Interviewer: The target is a DUF4327 domain-containing protein from Desertifilum: MSQQVIHPMVKLQRQVQSLVDSKAIKPNDSIWKIALLYGDDWPRWKQELLAYEFTMQDPVGDLLAVEAWDDE

The starting nanobody, numbered sequentially along its chain, is: QVQLVETGGGLVQAGGSLRLSCAASGNNISSYNMGWFRQAPGKQRELVAAILSDDITDYADSVKGRFTISRDNTKGSVYLQMNSLKPEDTAVYYCAALRLGRGLGVDEYWGRGTQVTVSS

Here is the predicted structure of the unmutated complex.
């Protein structure tokens, strides 16, 4: 058992936040842009996003604004 | 460097079809994830279809079953076959090539767009 278990969506948020901080993407870009950047992982990321009721057209900023994720 | 040029736009009646082409020049595009985006007047640009470097495809819900994205890495081209066109498909269509670059950078290239107008 790992010392800490981080909700999978927190990991995605951190990766996306890093891209926004580096100015590689903008908060008003659509979530689809993340899929195009993480293509090898896209089937998994899409599955996670859909499970949390995000659409691919939603802005990246909406994903980053979530402060607490529901129980898995 | 990658340069992208879209062609195949035009005026078409509702129910009709168009095929958009995106010709890439410069670096090999086989390692890029490619997408078609569109922007209608007064609206934000939205992703229409994506084809990933391993040829997995995905589509916006509004175009599923009507549009098909494909690529020919030998020709350096990406295509969007648009069938059963509706007036709400009217937009400028853009081709894009994206991948993660070095050090959290992004390699991101856009074409200048091609107009698609669907009349009722």
């Amino acid at each position: 058992m790992s010392q800490q278990v981080i909700h999978p969506m927190v990991k995605l948020q951190r990766q996306v936040q890093s891209l926004v901080d580096s100015k590689a993407i903008k908060p008003n870009d659509s979530i689809w842009k993340i899929a195009l950047l993480y293509g090898d992982d896209w089937p998994r990321w899409k599955q996670e996003l859909l499970a949390y009721e995000f659409t691919m057209q939603d802005p990246v900023g909406d994903l980053l604004a979530v402060e607490a994720w529901d129980d898995e | 460097q990658v340069q992208l040029v879209e062609t195949g736009g035009g005026l078409v009646q509702a129910g009709g079809s168009l095929r958009l082409s995106c010709a890439a020049s410069g670096n090999n595009i086989s390692s890029y994830n490619m997408g078609w985006f569109r922007q209608a007047p007064g609206k934000q640009r939205e992703l229409v279809a994506a084809i990933l470097s391993d040829d997995i495809t995905d589509y916006a819900d509004s175009v599923k079953g009507r549009f098909t994205i494909s690529r020919d890495n030998t020709k350096g081209s990406v295509y969007l076959q648009m069938n059963s066109l509706k007036p709400e498909d009217t937009a400028v269509y853009y081709c894009a090539a994206l991948r993660l670059g070095r050090g959290l950078g992004v390699d991101e290239y856009w074409g200048r767009g091609t107009q698609v107008t669907v009349s009722s």

Designer: All structures and binding changes here are computed predictions, not laboratory measurements.

Interviewer: The first round changes the binder's Asp58 to Ser in CDR2 and Leu100 to Ile in CDR3. What happens?

Designer: Predicted affinity decreases sharply, so the start remains the working design. Asp58 hydrogen-bonds to target Trp42 and forms a salt bridge with Lys46, while Leu100 rests against target Leu19, Leu37 and Tyr38. The variant cannot be placed reliably, and either the lost charge or the altered branching could be responsible.

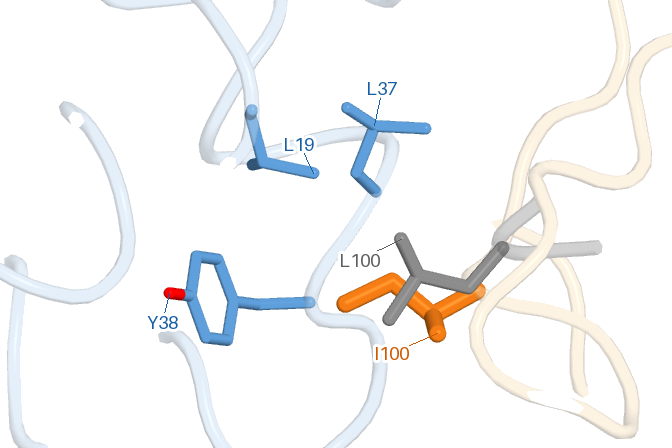
Leu100 to Ile, with the old side chain gray, the new one orange, and target Leu19, Leu37 and Tyr38 blue. Throughout, dashed lines are the polar contacts of just the one model drawn; the text follows the consensus of the predictions, so the two can differ.

Interviewer: What about Val106 to Tyr, in CDR3?

Designer: The modelled interaction gets weaker. Valine lies against target Ala24 and Leu37. Tyrosine may be too bulky there, though no dependable structure shows this.

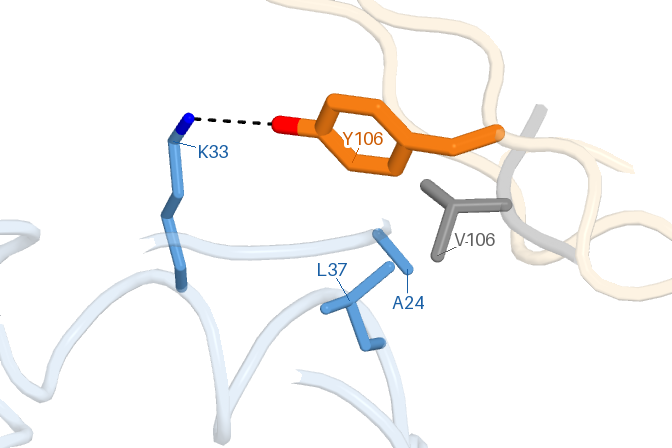
Val106 to Tyr, with target Ala24, Lys33 and Leu37.

Interviewer: And Val106 to Ile?

Designer: This is expected to be a stronger binder, and it becomes the working design. Isoleucine keeps the contacts with target Ala24 and Leu37, and the backbone of binder Leu104 gains a hydrogen bond to target Ser22. One extra carbon may help seat the loop on this nonpolar surface.

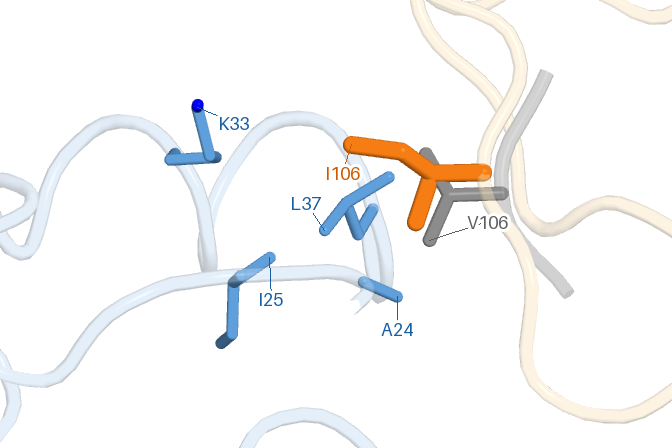
Val106 to Ile, with target Ala24, Ile25, Lys33 and Leu37.

Interviewer: Next come Met34 to Thr in CDR1 and Tyr59 to Ile in CDR2.

Designer: Predicted affinity is about the same, and neither is kept. Before and after, position 34 only grazes target Leu36, and position 59 target Lys46, so little changes at the interface.

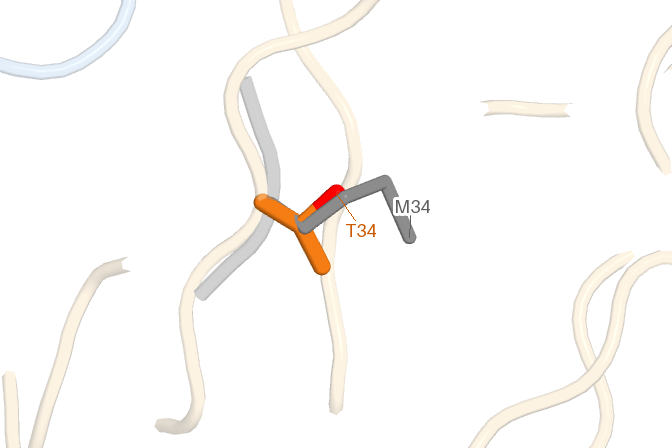
Met34 to Thr, with no target residue near enough to draw.

Interviewer: How do Leu98 to Pro and Glu108 to Gln fare in CDR3?

Designer: The modelled interaction gets much weaker, with no reliable binding geometry. Leu98 sits against target Lys33, Leu36 and Leu37, and Glu108 forms a salt bridge with that lysine. Proline constrains the backbone and offers less nonpolar surface, while glutamine lacks the charge. Either could hurt.

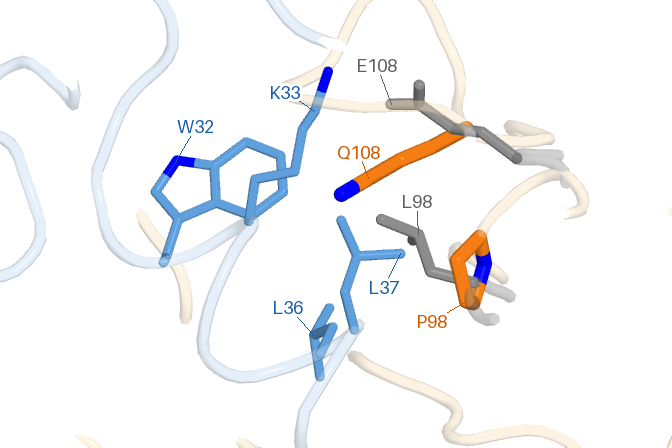
Leu98 to Pro and Glu108 to Gln, laid onto the earlier design's pose, with target Trp32, Lys33, Leu36 and Leu37.

Interviewer: And Asn33 to Leu in CDR1, with Arg99 to Gln in CDR3?

Designer: Predicted affinity decreases steeply. Asn33 touches target Leu36 and hydrogen-bonds to its backbone, whereas Arg99 only brushes target Leu37. A leucine side chain cannot make that bond, which is a plausible cause, but the mutations come together and the variant's placement is uncertain.

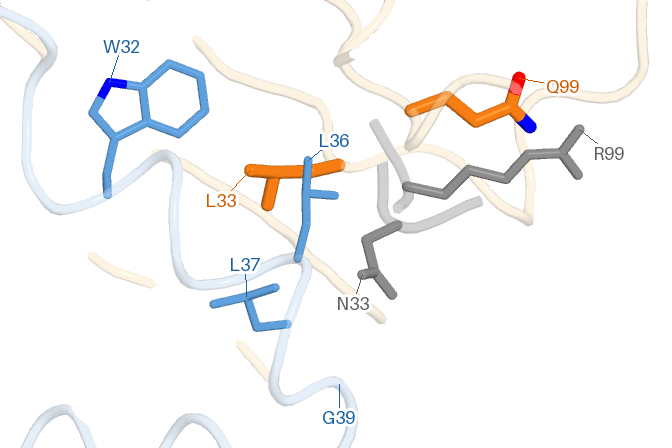
Asn33 to Leu and Arg99 to Gln, with target Trp32, Leu36, Leu37 and Gly39.

Interviewer: What does Ser53 to Gly do in CDR2?

Designer: The modelled interaction is essentially unchanged, so serine stays. Both residues make only marginal contact with target Asp40. Binder Leu52 gains packing on target Leu36 and Trp42, and binder Asp54 is no longer near the like charge of Asp40, but these shifts bring no net benefit.

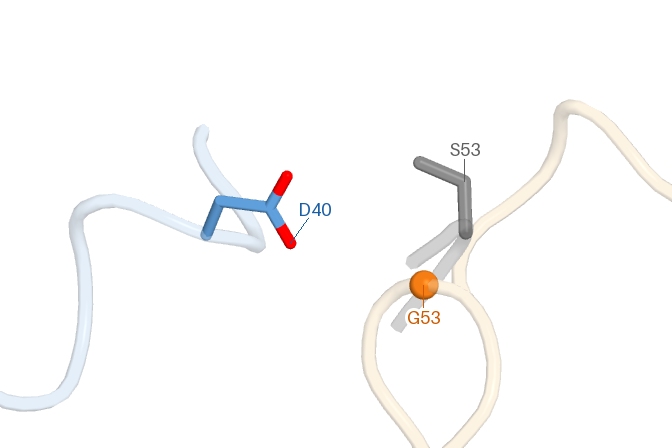
Ser53 to Gly, with target Asp40.

Interviewer: Then Asp58 to Gly, with Leu104 to Tyr in CDR3?

Designer: That is expected to be a much weaker binder, and it has no trustworthy pose. Glycine removes the side chain that bonds to target Trp42 and Lys46. Tyrosine also puts a large ring where leucine meets target Ser18 and Ser22, so both may contribute.

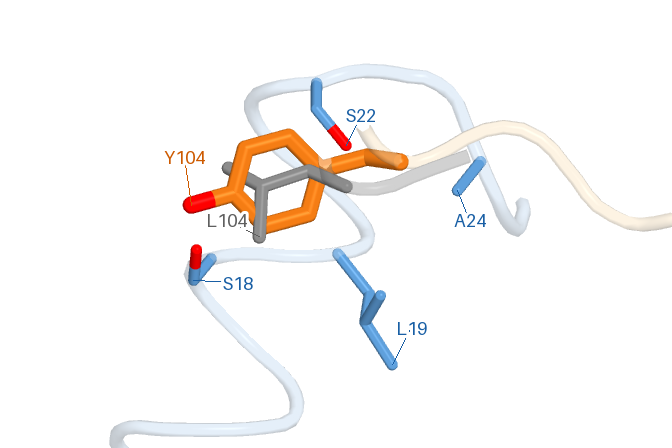
Leu104 to Tyr, with target Ser18, Leu19, Ser22 and Ala24.

Interviewer: What about Met34 to Thr, with Gly105 to Thr in CDR3?

Designer: Predicted affinity increases, and both join the working design. The contacts don't explain it, since position 34 still just skims target Leu36, and 105 target Ala24. Replacing a flexible glycine might steady the loop, but neither mutation is tested alone.

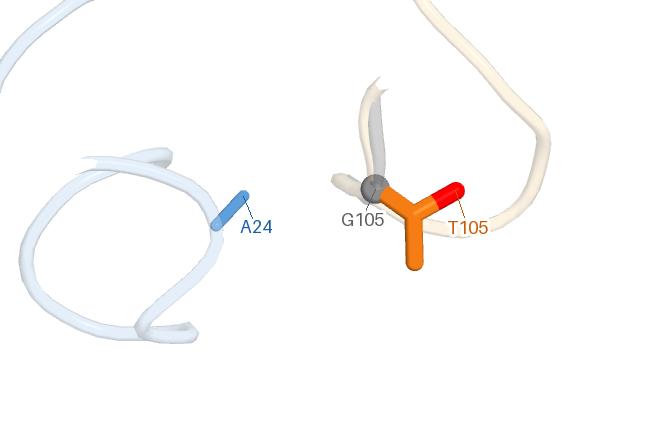
Gly105 to Thr, with target Ala24.

Interviewer: Next are Thr34 to Tyr and Ile106 to Tyr.

Designer: The modelled interaction gets far weaker, leaving the binder's position uncertain. In the working design, Ile106 nestles against target Ile25 and Leu37, while Thr34 hardly reaches target Leu36. The result fits the earlier setback with Tyr106, though added bulk at 34 could also matter.

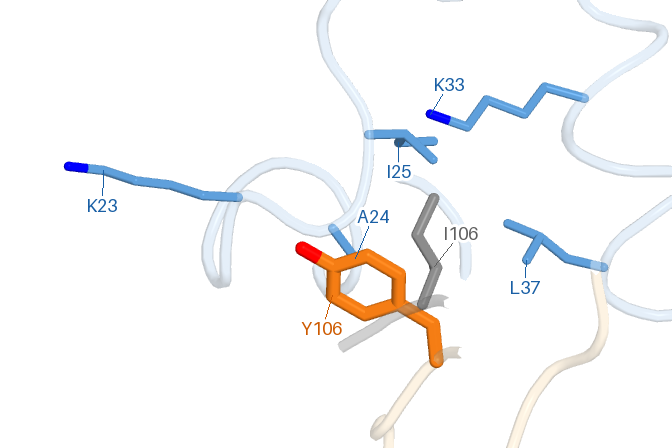
Ile106 to Tyr, with target Lys23, Ala24, Ile25, Lys33 and Leu37.

Interviewer: And Leu100 to Pro with Thr105 to Ile?

Designer: Predicted affinity decreases greatly. Leu100 spans target Leu19, Leu37 and Tyr38, but proline reaches only Leu37, and Ile105 finds no consistent partner. Binder Leu104 also loses its bond to target Ser22, and binder Ile106 its contact with target Ile25, suggesting a wider disturbance of CDR3. A new contact between binder Leu47 and target Met56 does not compensate.

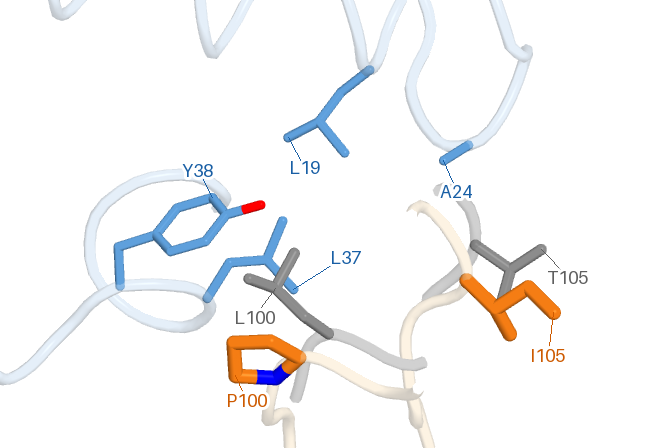
Leu100 to Pro and Thr105 to Ile, with target Leu19, Ala24, Leu37 and Tyr38.

Interviewer: What happens with Asp58 to Tyr alone?

Designer: It is expected to be a far weaker binder, with no convincing placement. Aspartate's carboxylate both accepts a hydrogen bond from target Trp42 and pairs with Lys46. A bulky, neutral ring probably cannot fill those roles, and here the loss traces to a single position.

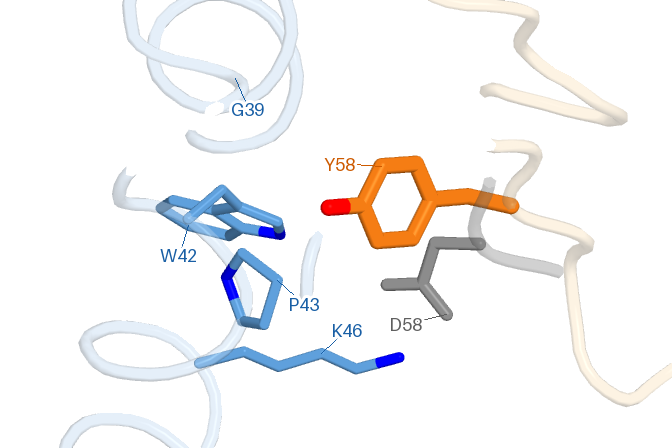
Asp58 to Tyr, with target Gly39, Trp42, Pro43 and Lys46.

Interviewer: How about Arg99 to Gln together with Leu104 to Tyr?

Designer: The modelled interaction gets weaker. Position 99 stays at the fringe of target Leu37. Leu104 lies against target Ser18, Leu19 and Ser22, and tyrosine keeps the backbone bond to Ser22 but loses the packing on it. Binder Ile106 also loses target Ile25. The ring may shift the loop, although its effect is not isolated.

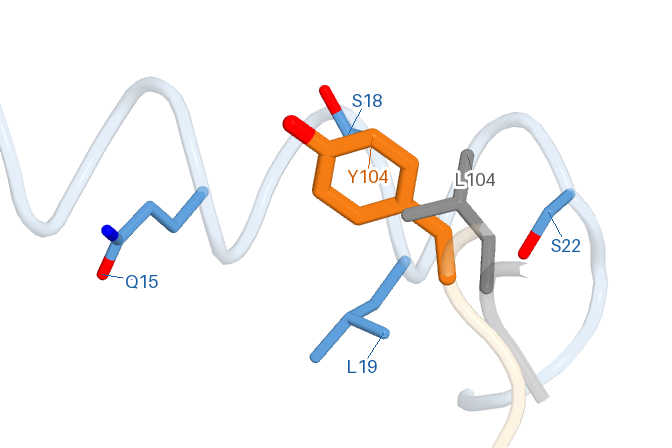
Leu104 to Tyr, with target Gln15, Ser18, Leu19 and Ser22.

Interviewer: And Thr34 to Gly with Arg99 to Phe?

Designer: Predicted affinity decreases sharply, and no reliable complex emerges. The old residues scarcely touch target Leu36 and Leu37, so direct contacts offer no explanation. Position 34 usually points into a nanobody's core, where glycine might weaken support for the loops.

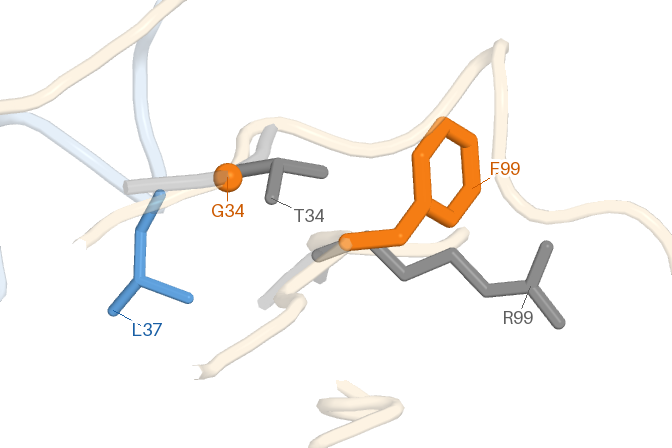
Thr34 to Gly and Arg99 to Phe, with target Leu37.

Interviewer: The next round has Asp58 to Glu and Tyr59 to Ile.

Designer: The modelled interaction gets stronger, and both enter the working design. Glutamate keeps the hydrogen bond to target Trp42 and the salt bridge with Lys46, and now also packs against both. Position 59 goes from grazing Lys46 to having no regular contact. A longer side chain with the same charge plausibly fits better at 58, though Ile59 may contribute.

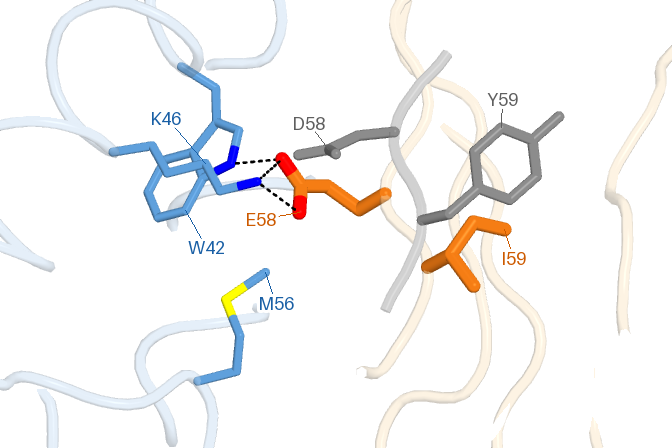
Asp58 to Glu and Tyr59 to Ile, with target Trp42, Lys46 and Met56.

Interviewer: What does Leu104 to Pro do?

Designer: Predicted affinity holds about level, so leucine stays. Proline gives up target Ser18 and Leu19 but retains the packing and backbone hydrogen bond with Ser22. Binder Ser53 also loses a hydrogen bond that it makes to target Asp40 in the working design. The lost contacts may be dispensable, or proline's rigidity may offset them.

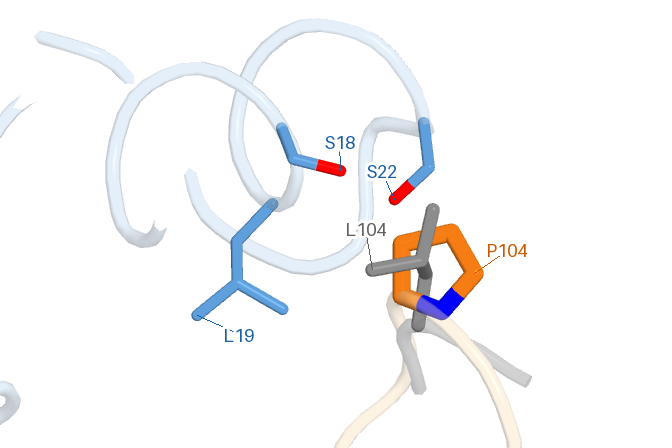
Leu104 to Pro, with target Ser18, Leu19 and Ser22.

Interviewer: And Ile56 to Leu in CDR2, with Leu98 to Gln?

Designer: That is expected to be a much weaker binder. Position 56 rests on target Pro43 either way. Gln98 still touches target Lys33 and Leu36 and adds a hydrogen bond to the lysine, but it loses Leu37, while binder Trp110 loses target Trp32. The new polar bond seems a poor trade for nonpolar packing, though the paired mutations leave the cause open.

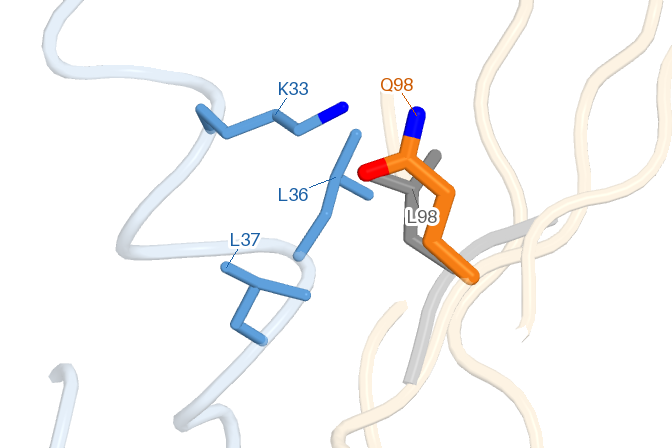
Leu98 to Gln, with target Lys33, Leu36 and Leu37.

Interviewer: What about Gly35 to Leu in CDR1 and Ala50 to Thr in CDR2?

Designer: Predicted affinity decreases steeply. Both original residues are small and only just reach target Leu36. Larger ones might crowd that leucine or the binder's own side chains, but there is no dependable pose to confirm it.

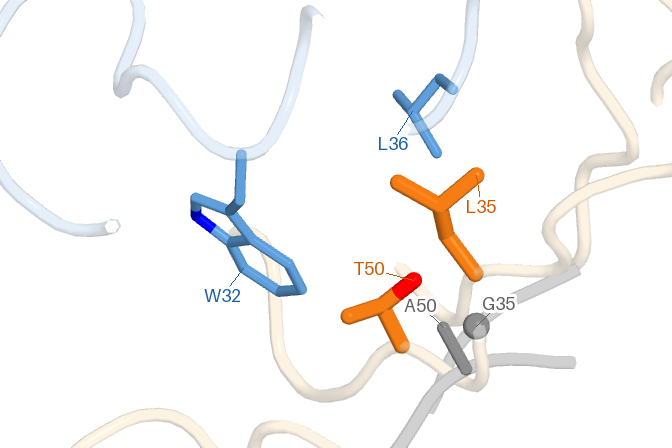
Gly35 to Leu and Ala50 to Thr, with target Trp32 and Leu36.

Interviewer: Which design comes out best overall?

Designer: The one carrying Met34 to Thr, Asp58 to Glu, Tyr59 to Ile, Gly105 to Thr and Val106 to Ile. It is expected to be a much stronger binder than the start, with moderate confidence in its modelled interface. Its sequence is: QVQLVETGGGLVQAGGSLRLSCAASGNNISSYNTGWFRQAPGKQRELVAAILSDDITEIADSVKGRFTISRDNTKGSVYLQMNSLKPEDTAVYYCAALRLGRGLTIDEYWGRGTQVTVSS

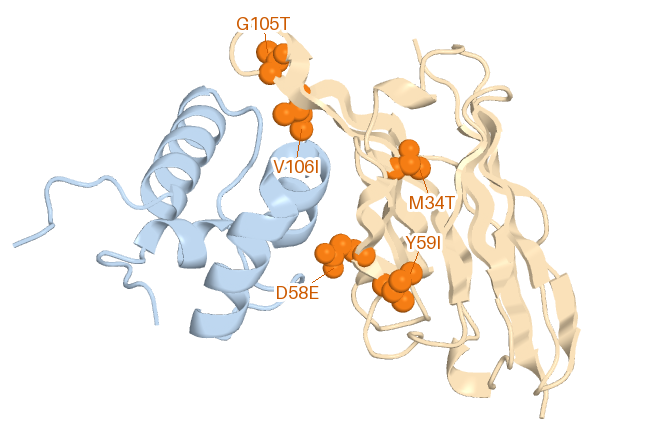
The final complex, with the target pale blue, the binder pale orange, and side chains that differ from the start as orange spheres.

Interviewer: So what does this target want from a binder?

Designer: The predictions favor aliphatic side chains around target Leu36 and Leu37, supplied by binder Leu98, Leu100 and Ile106, with isoleucine preferred to valine or tyrosine at 106. Binder Phe37, Leu47, Leu52 and Trp110 extend the packing across target Trp32, Leu36 and Trp42.

They also favor an acid at binder position 58, facing target Trp42 and Lys46, with glutamate alongside Ile59 faring best. The best design keeps hydrogen bonds from binder Asn33 to the backbone of target Leu36 and from the backbone of binder 104 to target Ser22, plus the salt bridge from binder Glu108 to target Lys33, though their separate worth is untested.

The predictions argue most directly against tyrosine at binder 58 or 106. Paired mutations also suggest avoiding other neutral residues at 58, proline at 98 or 100, a polar residue at 98, tyrosine at 104, extremes of size at 34, and extra bulk at 35 and 50.